# Side-chain changes in a minibinder against a Burkholderiales DUF2169 protein

The starting design is an 85-residue, four-helix minibinder that the modelling cannot place with confidence on its target, a DUF2169 domain-containing protein from Burkholderiales.

Target sequence: MFIGWKPWEVTDPDFGRLTYARGVWRGRIAALGPGAVPLEVCGSRRAPDAAALLMVRSLCARYAVWRTLLGRQLLEHLLPLREAVDSGALPPPAEPLPDIRHPGEVWPYVATEFVAVAPVGGRLTLDVGYCVMWDEEHILRARFQEGRFVELRGSTLCPQWGRMRLG

Starting design: SEELEEIARKTAALLRYIFSRYKDPEDPEFRRFYEEAMERIRELRRRGVDREELRELLRERAEYQERRGNKKMARYARELYEEAS

Modelled complex:
């Protein structure tokens, strides 16, 4: 018996199959490595937003450059925690904090979790979500707007992106 | 006074940590550390310890959070600033 909905589907030359449900086009992206992660882009019921897809293509094309900046941002996120532990302001964690001295050294301790593009405050915004070894309670979102890095922000884990593998 | 300088240094490190890591002041972990920092600032105040570094840090944090629209976090930074005054 045919009673149901048909998921709307498109095939993108770079990202493969994208399926629409509940206001979002979903697929996977492997270009940021290692491994493929969820890709979510805004759009209409008929198609993913073309500008949102362009943002993802631009991110992929420039990601080696962005990794350098993001490595610095991620190290800057670790440093206040390390200082607090080293000074005795916080107790030592059960797992020793990674001994990272340079931005490029963060990446073994960082897992990419997703890429998402949606409007925020009327501006099309791309987030790359990271989990880091030194913060099990928050996903760190690297936020981009208009071809620029805006900020690295933390957010509480959502059920969909809960506990993640590190390392 | 060497002990008190250490308390001030640890308090500053704790404040840098909590205002860099948390975005939601209702996070129970943030609230616990906030209360700890407040208690340490009160102790420094009771002992007459110079708190200029703490005030500068907290003023900068409050202004940053206000500029980002994080009004609740800005309010908590300002409350700590007032206690350190």
């Amino acid at each position: 018996m045919f009673i149901g909905w048909k998921p709307w589907e498109v095939t993108d030359p770079d990202f493969g199959r994208l399926t629409y449900a509940r206001g979002v086009w979903r697929g996977r992206i492997a270009a940021l490595g290692p491994g493929a992660v969820p890709l979510e882009v805004c759009g209409s019921r008929r198609a993913p937003d073309a500008a949102a897809l362009l943002m993802v293509r631009s991110l992929c094309a420039r990601y080696a450059v962005w990794r350098t900046l993001l490595g610095r941002q991620l190290l800057e996120h670790l440093l206040p925690l390390r200082e607090a532990v080293d000074s005795g302001a916080l107790p030592p964690p059960a797992e020793p904090l990674p001994d990272i001295r340079h931005p490029g050294e963060v990446w073994p301790y960082v897992a990419t979790e997703f890429v998402a593009v949606a409007p925020v405050g009327g501006r099309l915004t791309l987030d790359v979500g990271y989990c880091v070894m030194w913060d099990e309670e928050h996903i760190l979102r690297a936020r981009f707007q208009e071809g620029r890095f805006v900020e690295l922000r933390g957010s509480t884990l959502c059920p969909q992106w809960g506990r993640m593998r590190l390392g | 006074s060497e002990e008190l300088e250490e308390i001030a240094r640890k308090t500053a490190a704790l404040l840098r940590y909590i205002f860099s890591r948390y975005k939601d002041p209702e996070d129970p972990e943030f609230r616990r550390f906030y209360e700890e920092a407040m208690e340490r600032i009160r102790e420094l105040r009771r002992r007459g310890v110079d708190r200029e570094e703490l005030r500068e840090l907290l003023r900068e944090r409050a202004e940053y959070q206000e500029r980002r629209g994080n009004k609740k976090m800005a309010r908590y930074a300002r409350e700590l600033y007032e206690e350190a005054s």

All structures and binding effects here are computed, and none has been tested by experiment. Target residues are always labelled as such, and all others belong to the binder. Each variant is built on the running best and compared with it.

## Y17V

Y17, in helix 1, has no reliable contacts in the unplaced starting design. In silico, replacing it with valine should lower affinity for the target. The variant also lacks a dependable placement, so contacts cannot explain the loss, though valine offers less surface than tyrosine and suits a helix poorly. Y17 stays.

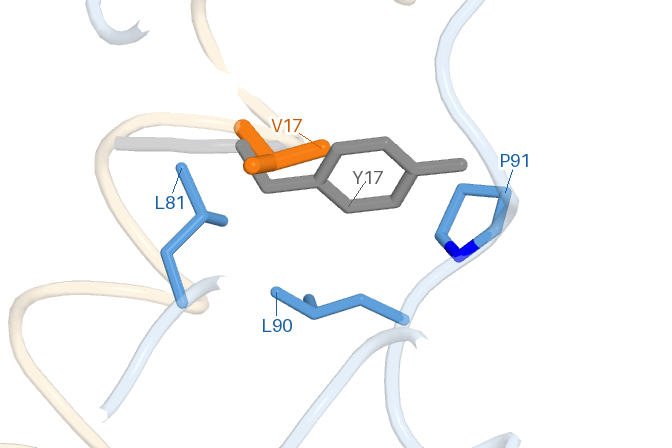
Y17V near target L81, L90 and P91, with the old binder laid onto the new pose, the old side chain gray, the new one orange and target residues blue. The close-ups each come from a single predicted structure, whose polar contacts are dashed; some don't hold up in repeat predictions, and the text doesn't count them.

## L14F/S20R/R21N

These changes enlarge L14 and move a positive charge back one position in helix 1, where no partners can be assigned. With all three, the modelled association seems to deteriorate. The binding position remains uncertain, and no single change can be blamed. All are dropped.

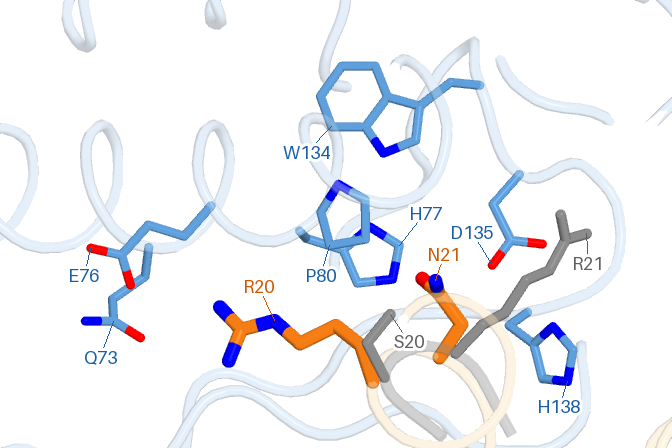
S20R and R21N near target E76, H77, P80, D135 and H138.

## A13E/R68F

A13 in helix 1 gains a charge and R68 in helix 3 loses one, neither having known partners. Predicted affinity decreases relative to the running best. The binder still has no settled position from which to read a cause, and the starting design stands.

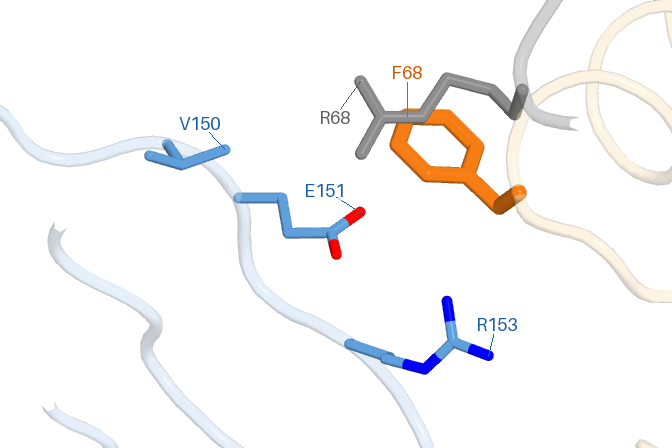
R68F near target V150, E151 and R153.

## Y22G

Y22 sits in the loop after helix 1, with no assignable contacts. The consequence of removing its side chain is a large improvement in predicted binding. The binder now has a defined position, with a backbone-to-backbone hydrogen bond between G22 and target G154.

Glycine probably lets the loop approach this target strand, either by clearing away bulk or by allowing backbone angles that other residues resist. This variant becomes the running best.

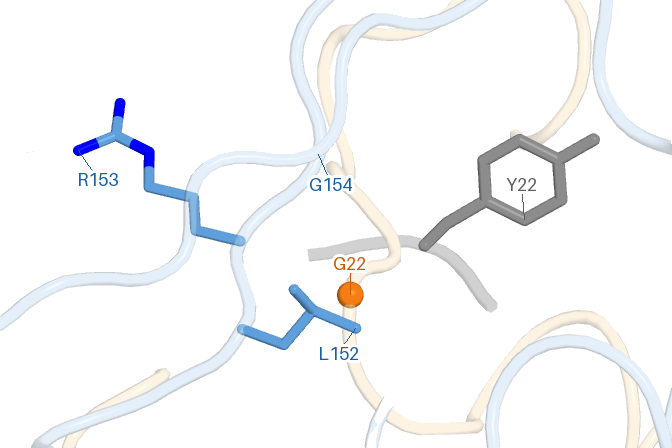
Y22G near target L152, R153 and G154, with the old binder laid onto the new pose.

## A13H/P28Y

A13 grazes target E83, A84, S87 and A89, while P28 in helix 2 just reaches target T156. Once both carry aromatic rings, the binder is expected to bind far more loosely.

H13 rests against target S87 and Y28 finds no lasting partner. K10 loses its packing with target S87, as does R21 with target E76. Histidine may wedge helix 1 away from the surface, but losing the proline could also matter. Neither change is kept.

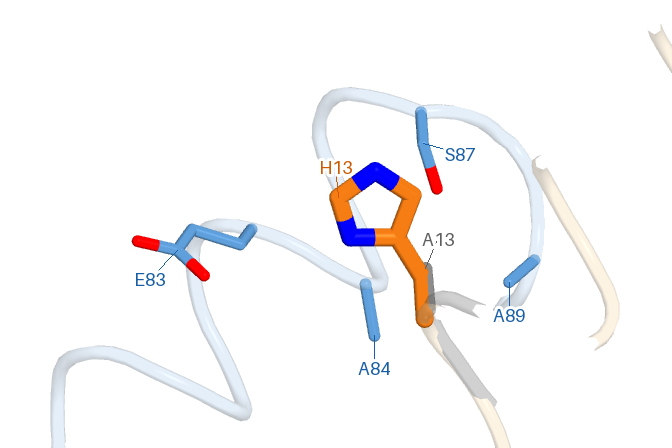
A13H near target E83, A84, S87 and A89.

## E39R

E39, in helix 2, makes no sustained contact with the target. In silico, reversing its charge should leave affinity about the same. R39 has no partner either, which likely explains the indifference. The running best is unchanged.

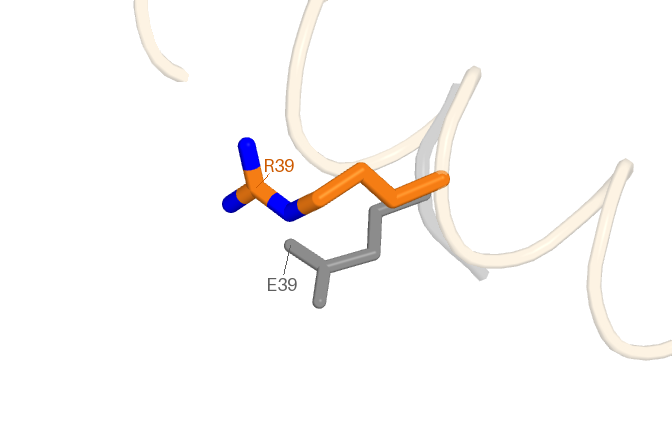
E39R, with no target residue close enough to draw.

## A8L

A8 lies in helix 1 without engaging the target. With leucine here, the computed association seems to hold. L8 also stays out of contact, so the added hydrophobic surface presumably has nothing on the target to cover. A8 is retained.

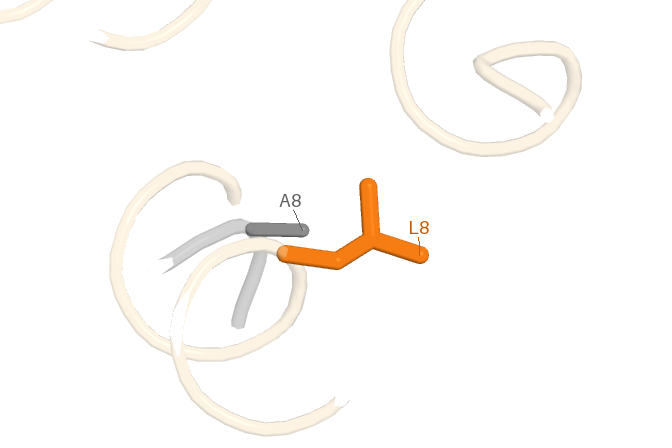
A8L, with no target residue within drawing range.

## K23L/D24E/E39R

In the loop, K23 brushes target H77 and D24 brushes target G154, while E39 in helix 2 has no partner. Following the three changes, predicted affinity increases over the running best.

L23 packs against target H138, and E24 forms a salt bridge with target R153. R21 trades target Q73 and E76 for a salt bridge with target D135 and a hydrogen bond to target H138, and R40 bonds to the backbone of target A89.

R39 remains out of contact and was neutral alone, so the loop pair probably accounts for the gain: leucine can cover a histidine ring, and glutamate reaches farther than aspartate. Their shares cannot be separated. All three changes are carried forward.

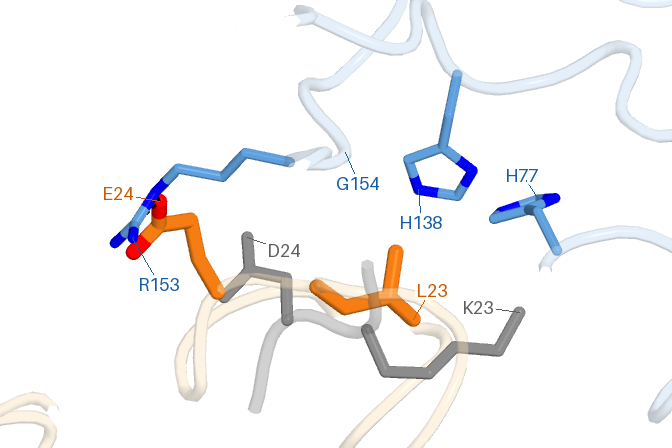
K23L and D24E near target H77, H138, R153 and G154.

## R68N

R68 lies against target V150 and E151, hydrogen-bonding to the backbone of the first and forming a salt bridge with the second. Once it becomes asparagine, the binder is predicted to bind much as before.

The shorter N68 keeps none of these contacts. They may contribute little overall, as often happens when polar groups must give up water to pair. The running best keeps R68.

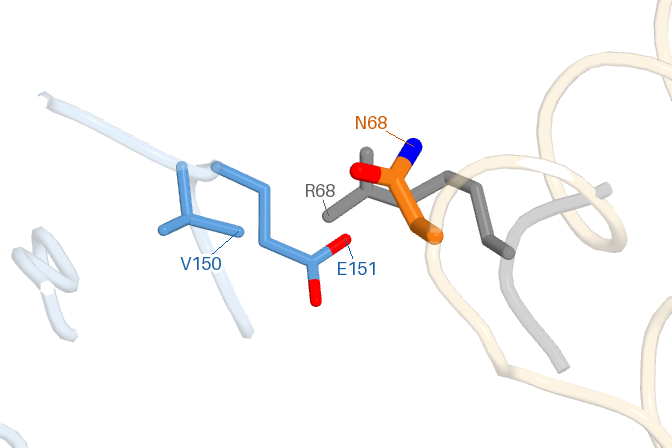
R68N near target V150 and E151.

## E29H

E29 in helix 2 packs against target H138 but holds its negative charge near that of target E137. The result of substituting histidine is better predicted binding.

H29 preserves the packing, and relief of charge repulsion is the likely benefit. Elsewhere, Y17 gains contact with target A84 and K10 loses target S87. R21 exchanges its bonds to target D135 and H138 for hydrogen bonds to the side chain and backbone of target H77. E29H joins the running best.

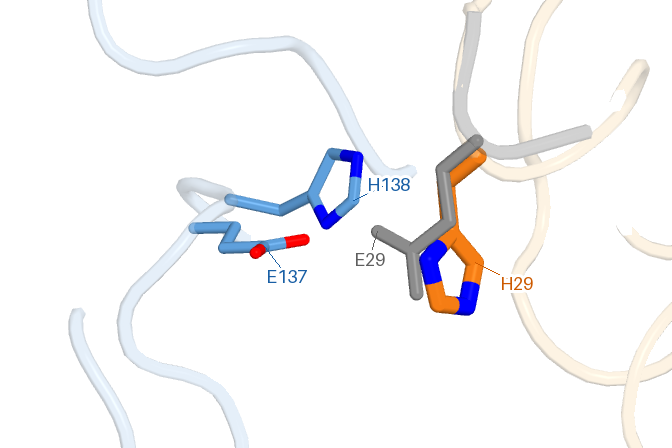
E29H near target E137 and H138.

## K10S/A13R/G22S

K10 lies against target G88 and A89, A13 touches target E83, and G22 bonds to the backbone of target G154. In silico, changing all three should sharply lower affinity.

The binder can no longer be placed reliably. Giving position 22 a side chain is a plausible cause in light of Y22G, but shortening K10 or crowding position 13 could contribute. The variant is discarded.

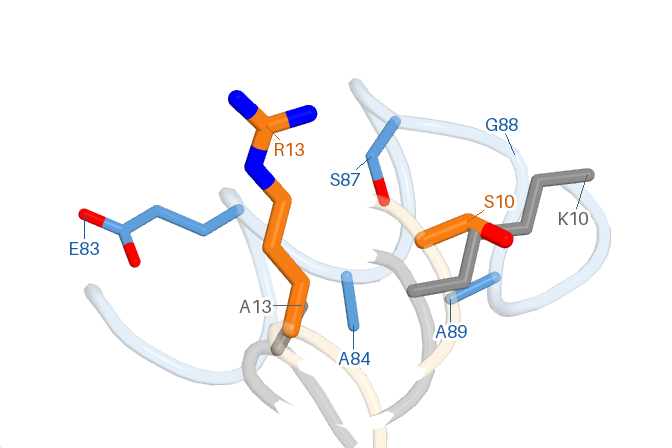
K10S and A13R near target E83, A84, S87, G88 and A89.

## G22H

Here only G22, the backbone partner of target G154, changes. With histidine in its place, the modelled association seems to deteriorate greatly.

The binder shifts, and H22 bonds to the backbone of target L152 instead. K10 regains target S87, but R21 loses its hydrogen bonds to target H77 and L23 comes off target H138. Together with the tyrosine and serine results, this suggests that the loop fits only with glycine here. G22 stays.

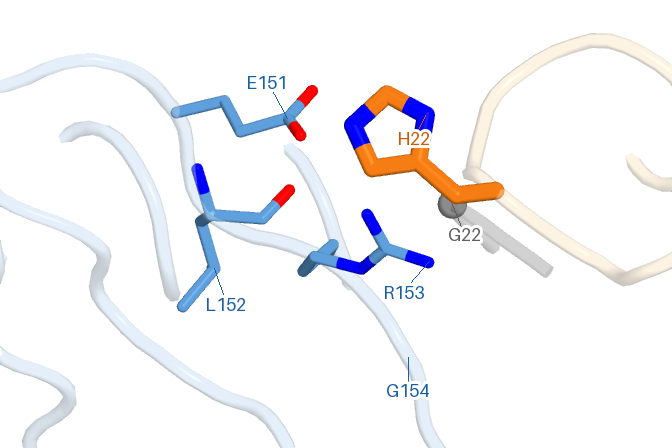
G22H near target E151, L152, R153 and G154.

## S20A

S20, near the end of helix 1, rests against target P80, and alanine removes only its hydroxyl. Predicted affinity falls steeply relative to the running best.

A20 still touches target P80, but R21 loses its hydrogen bonds to target H77 and pairs with target D135. Y17 leaves target A84, while K10 and L14 pick up target S87 and L90, respectively. The contact at position 20 does not explain so large a loss; the hydroxyl may help set the local geometry that positions R21. S20 is retained.

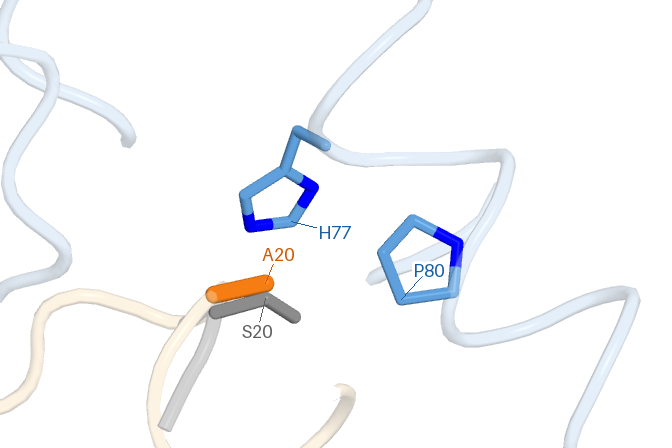
S20A near target H77 and P80.

## I7E/Y76A

Neither I7 in helix 1 nor Y76 in helix 4 has a lasting target contact. The effect of replacing both is an improvement in predicted binding.

The new residues also lie outside the interface, while L14 gains packing with target L90 and Y17 loses it with target A84. The helices may settle differently against each other, but the contacts neither explain the gain nor assign it to one change. Both enter the running best.

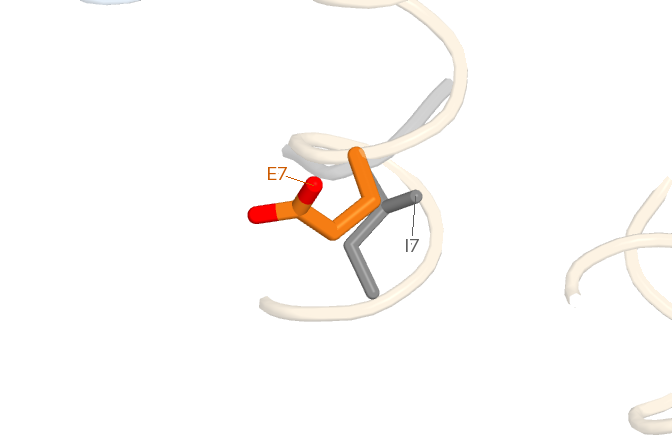
I7E, with no target residue near enough to show.

## S20G/R68Q

S20 touches target P80, and R68 engages target V150 and E151. Once glycine and glutamine replace them, the binder is expected to bind more loosely.

G20 only grazes target H77, Q68 scarcely reaches the arginine's former partners, and R21 gains a salt bridge with target D135. Since R68N was tolerated and S20A was not, losing the serine is the likelier cause. Neither change is kept.

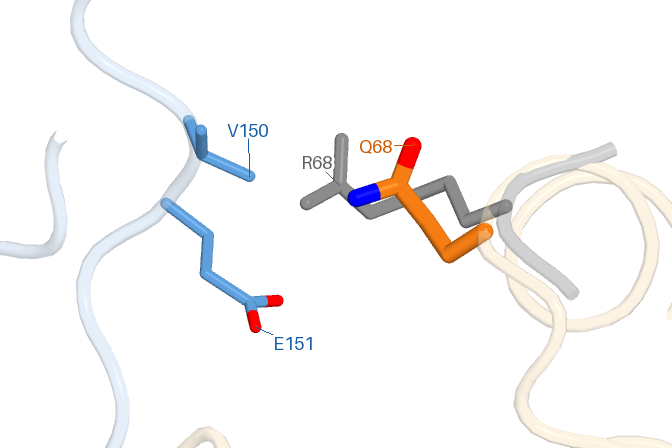
R68Q near target V150 and E151.

## S20Q/R21N/R68K

S20 meets target P80, R21 bonds to target H77 and G154, and R68 engages target V150 and E151. In silico, this triple change should greatly reduce affinity.

Q20 now lies against target H77, N21 bonds to the backbone of target L152, and K68 keeps only the salt bridge with target E151. H29 moves from target H138 to target E137. Disruption at the end of helix 1 probably matters most, although the changes are not tested separately. The running best stands.

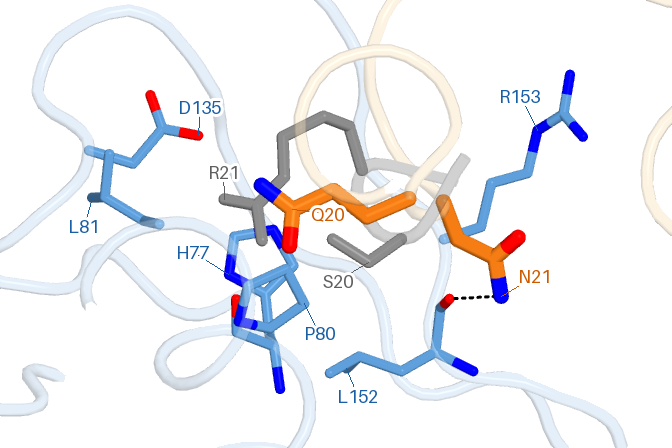
S20Q and R21N near target H77, P80, L81, D135, L152 and R153.

## I7E/Y22G/K23L/D24E/E29H/E39R/Y76A

The best design overall carries these seven changes. It has a confidently modelled interface and is predicted to bind far better than the start.

Final design: SEELEEEARKTAALLRYIFSRGLEPEDPHFRRFYEEAMRRIRELRRRGVDREELRELLRERAEYQERRGNKKMARAARELYEEAS

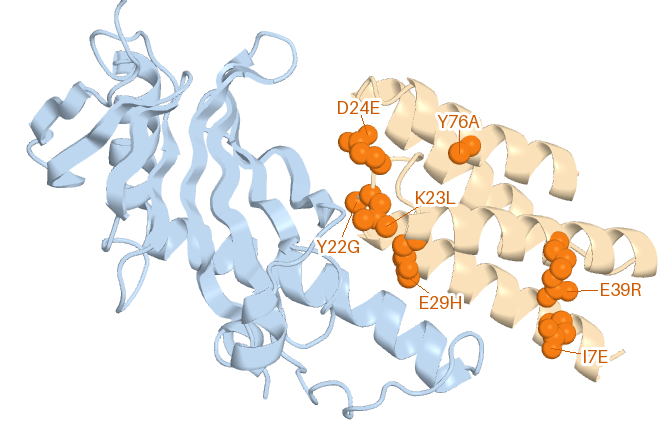
The whole final complex, with the target pale blue, the binder pale orange and side chains that differ from the start as orange spheres.

## What this target wants from a binder

The predictions favor, above all, a loop whose backbone meets target G154, with glycine at position 22. Just before it, they favor serine at 20 against target P80 and arginine at 21 bonded to target H77, though R21 is never changed alone. Just after it, they favor the pair of hydrophobic L23 on target H138 and acidic E24 beside target R153. D27 and H29 also meet target H138, with histidine preferred over glutamate near target E137.

The modelled hydrophobic contact comes from Y17 on target P80, L81 and L90, with L14 and F33 also covering target L90. Around it, K10 lies against target G88 and A89, and R16 pairs with target E83. The contacts of R68 appear dispensable, and the single changes at 8 and 39 make little difference.

The predictions argue against a side chain at 22, replacing S20, a negative charge at 29 and valine at 17. Larger residues at 13 also look unfavorable, although that evidence comes only from combined changes.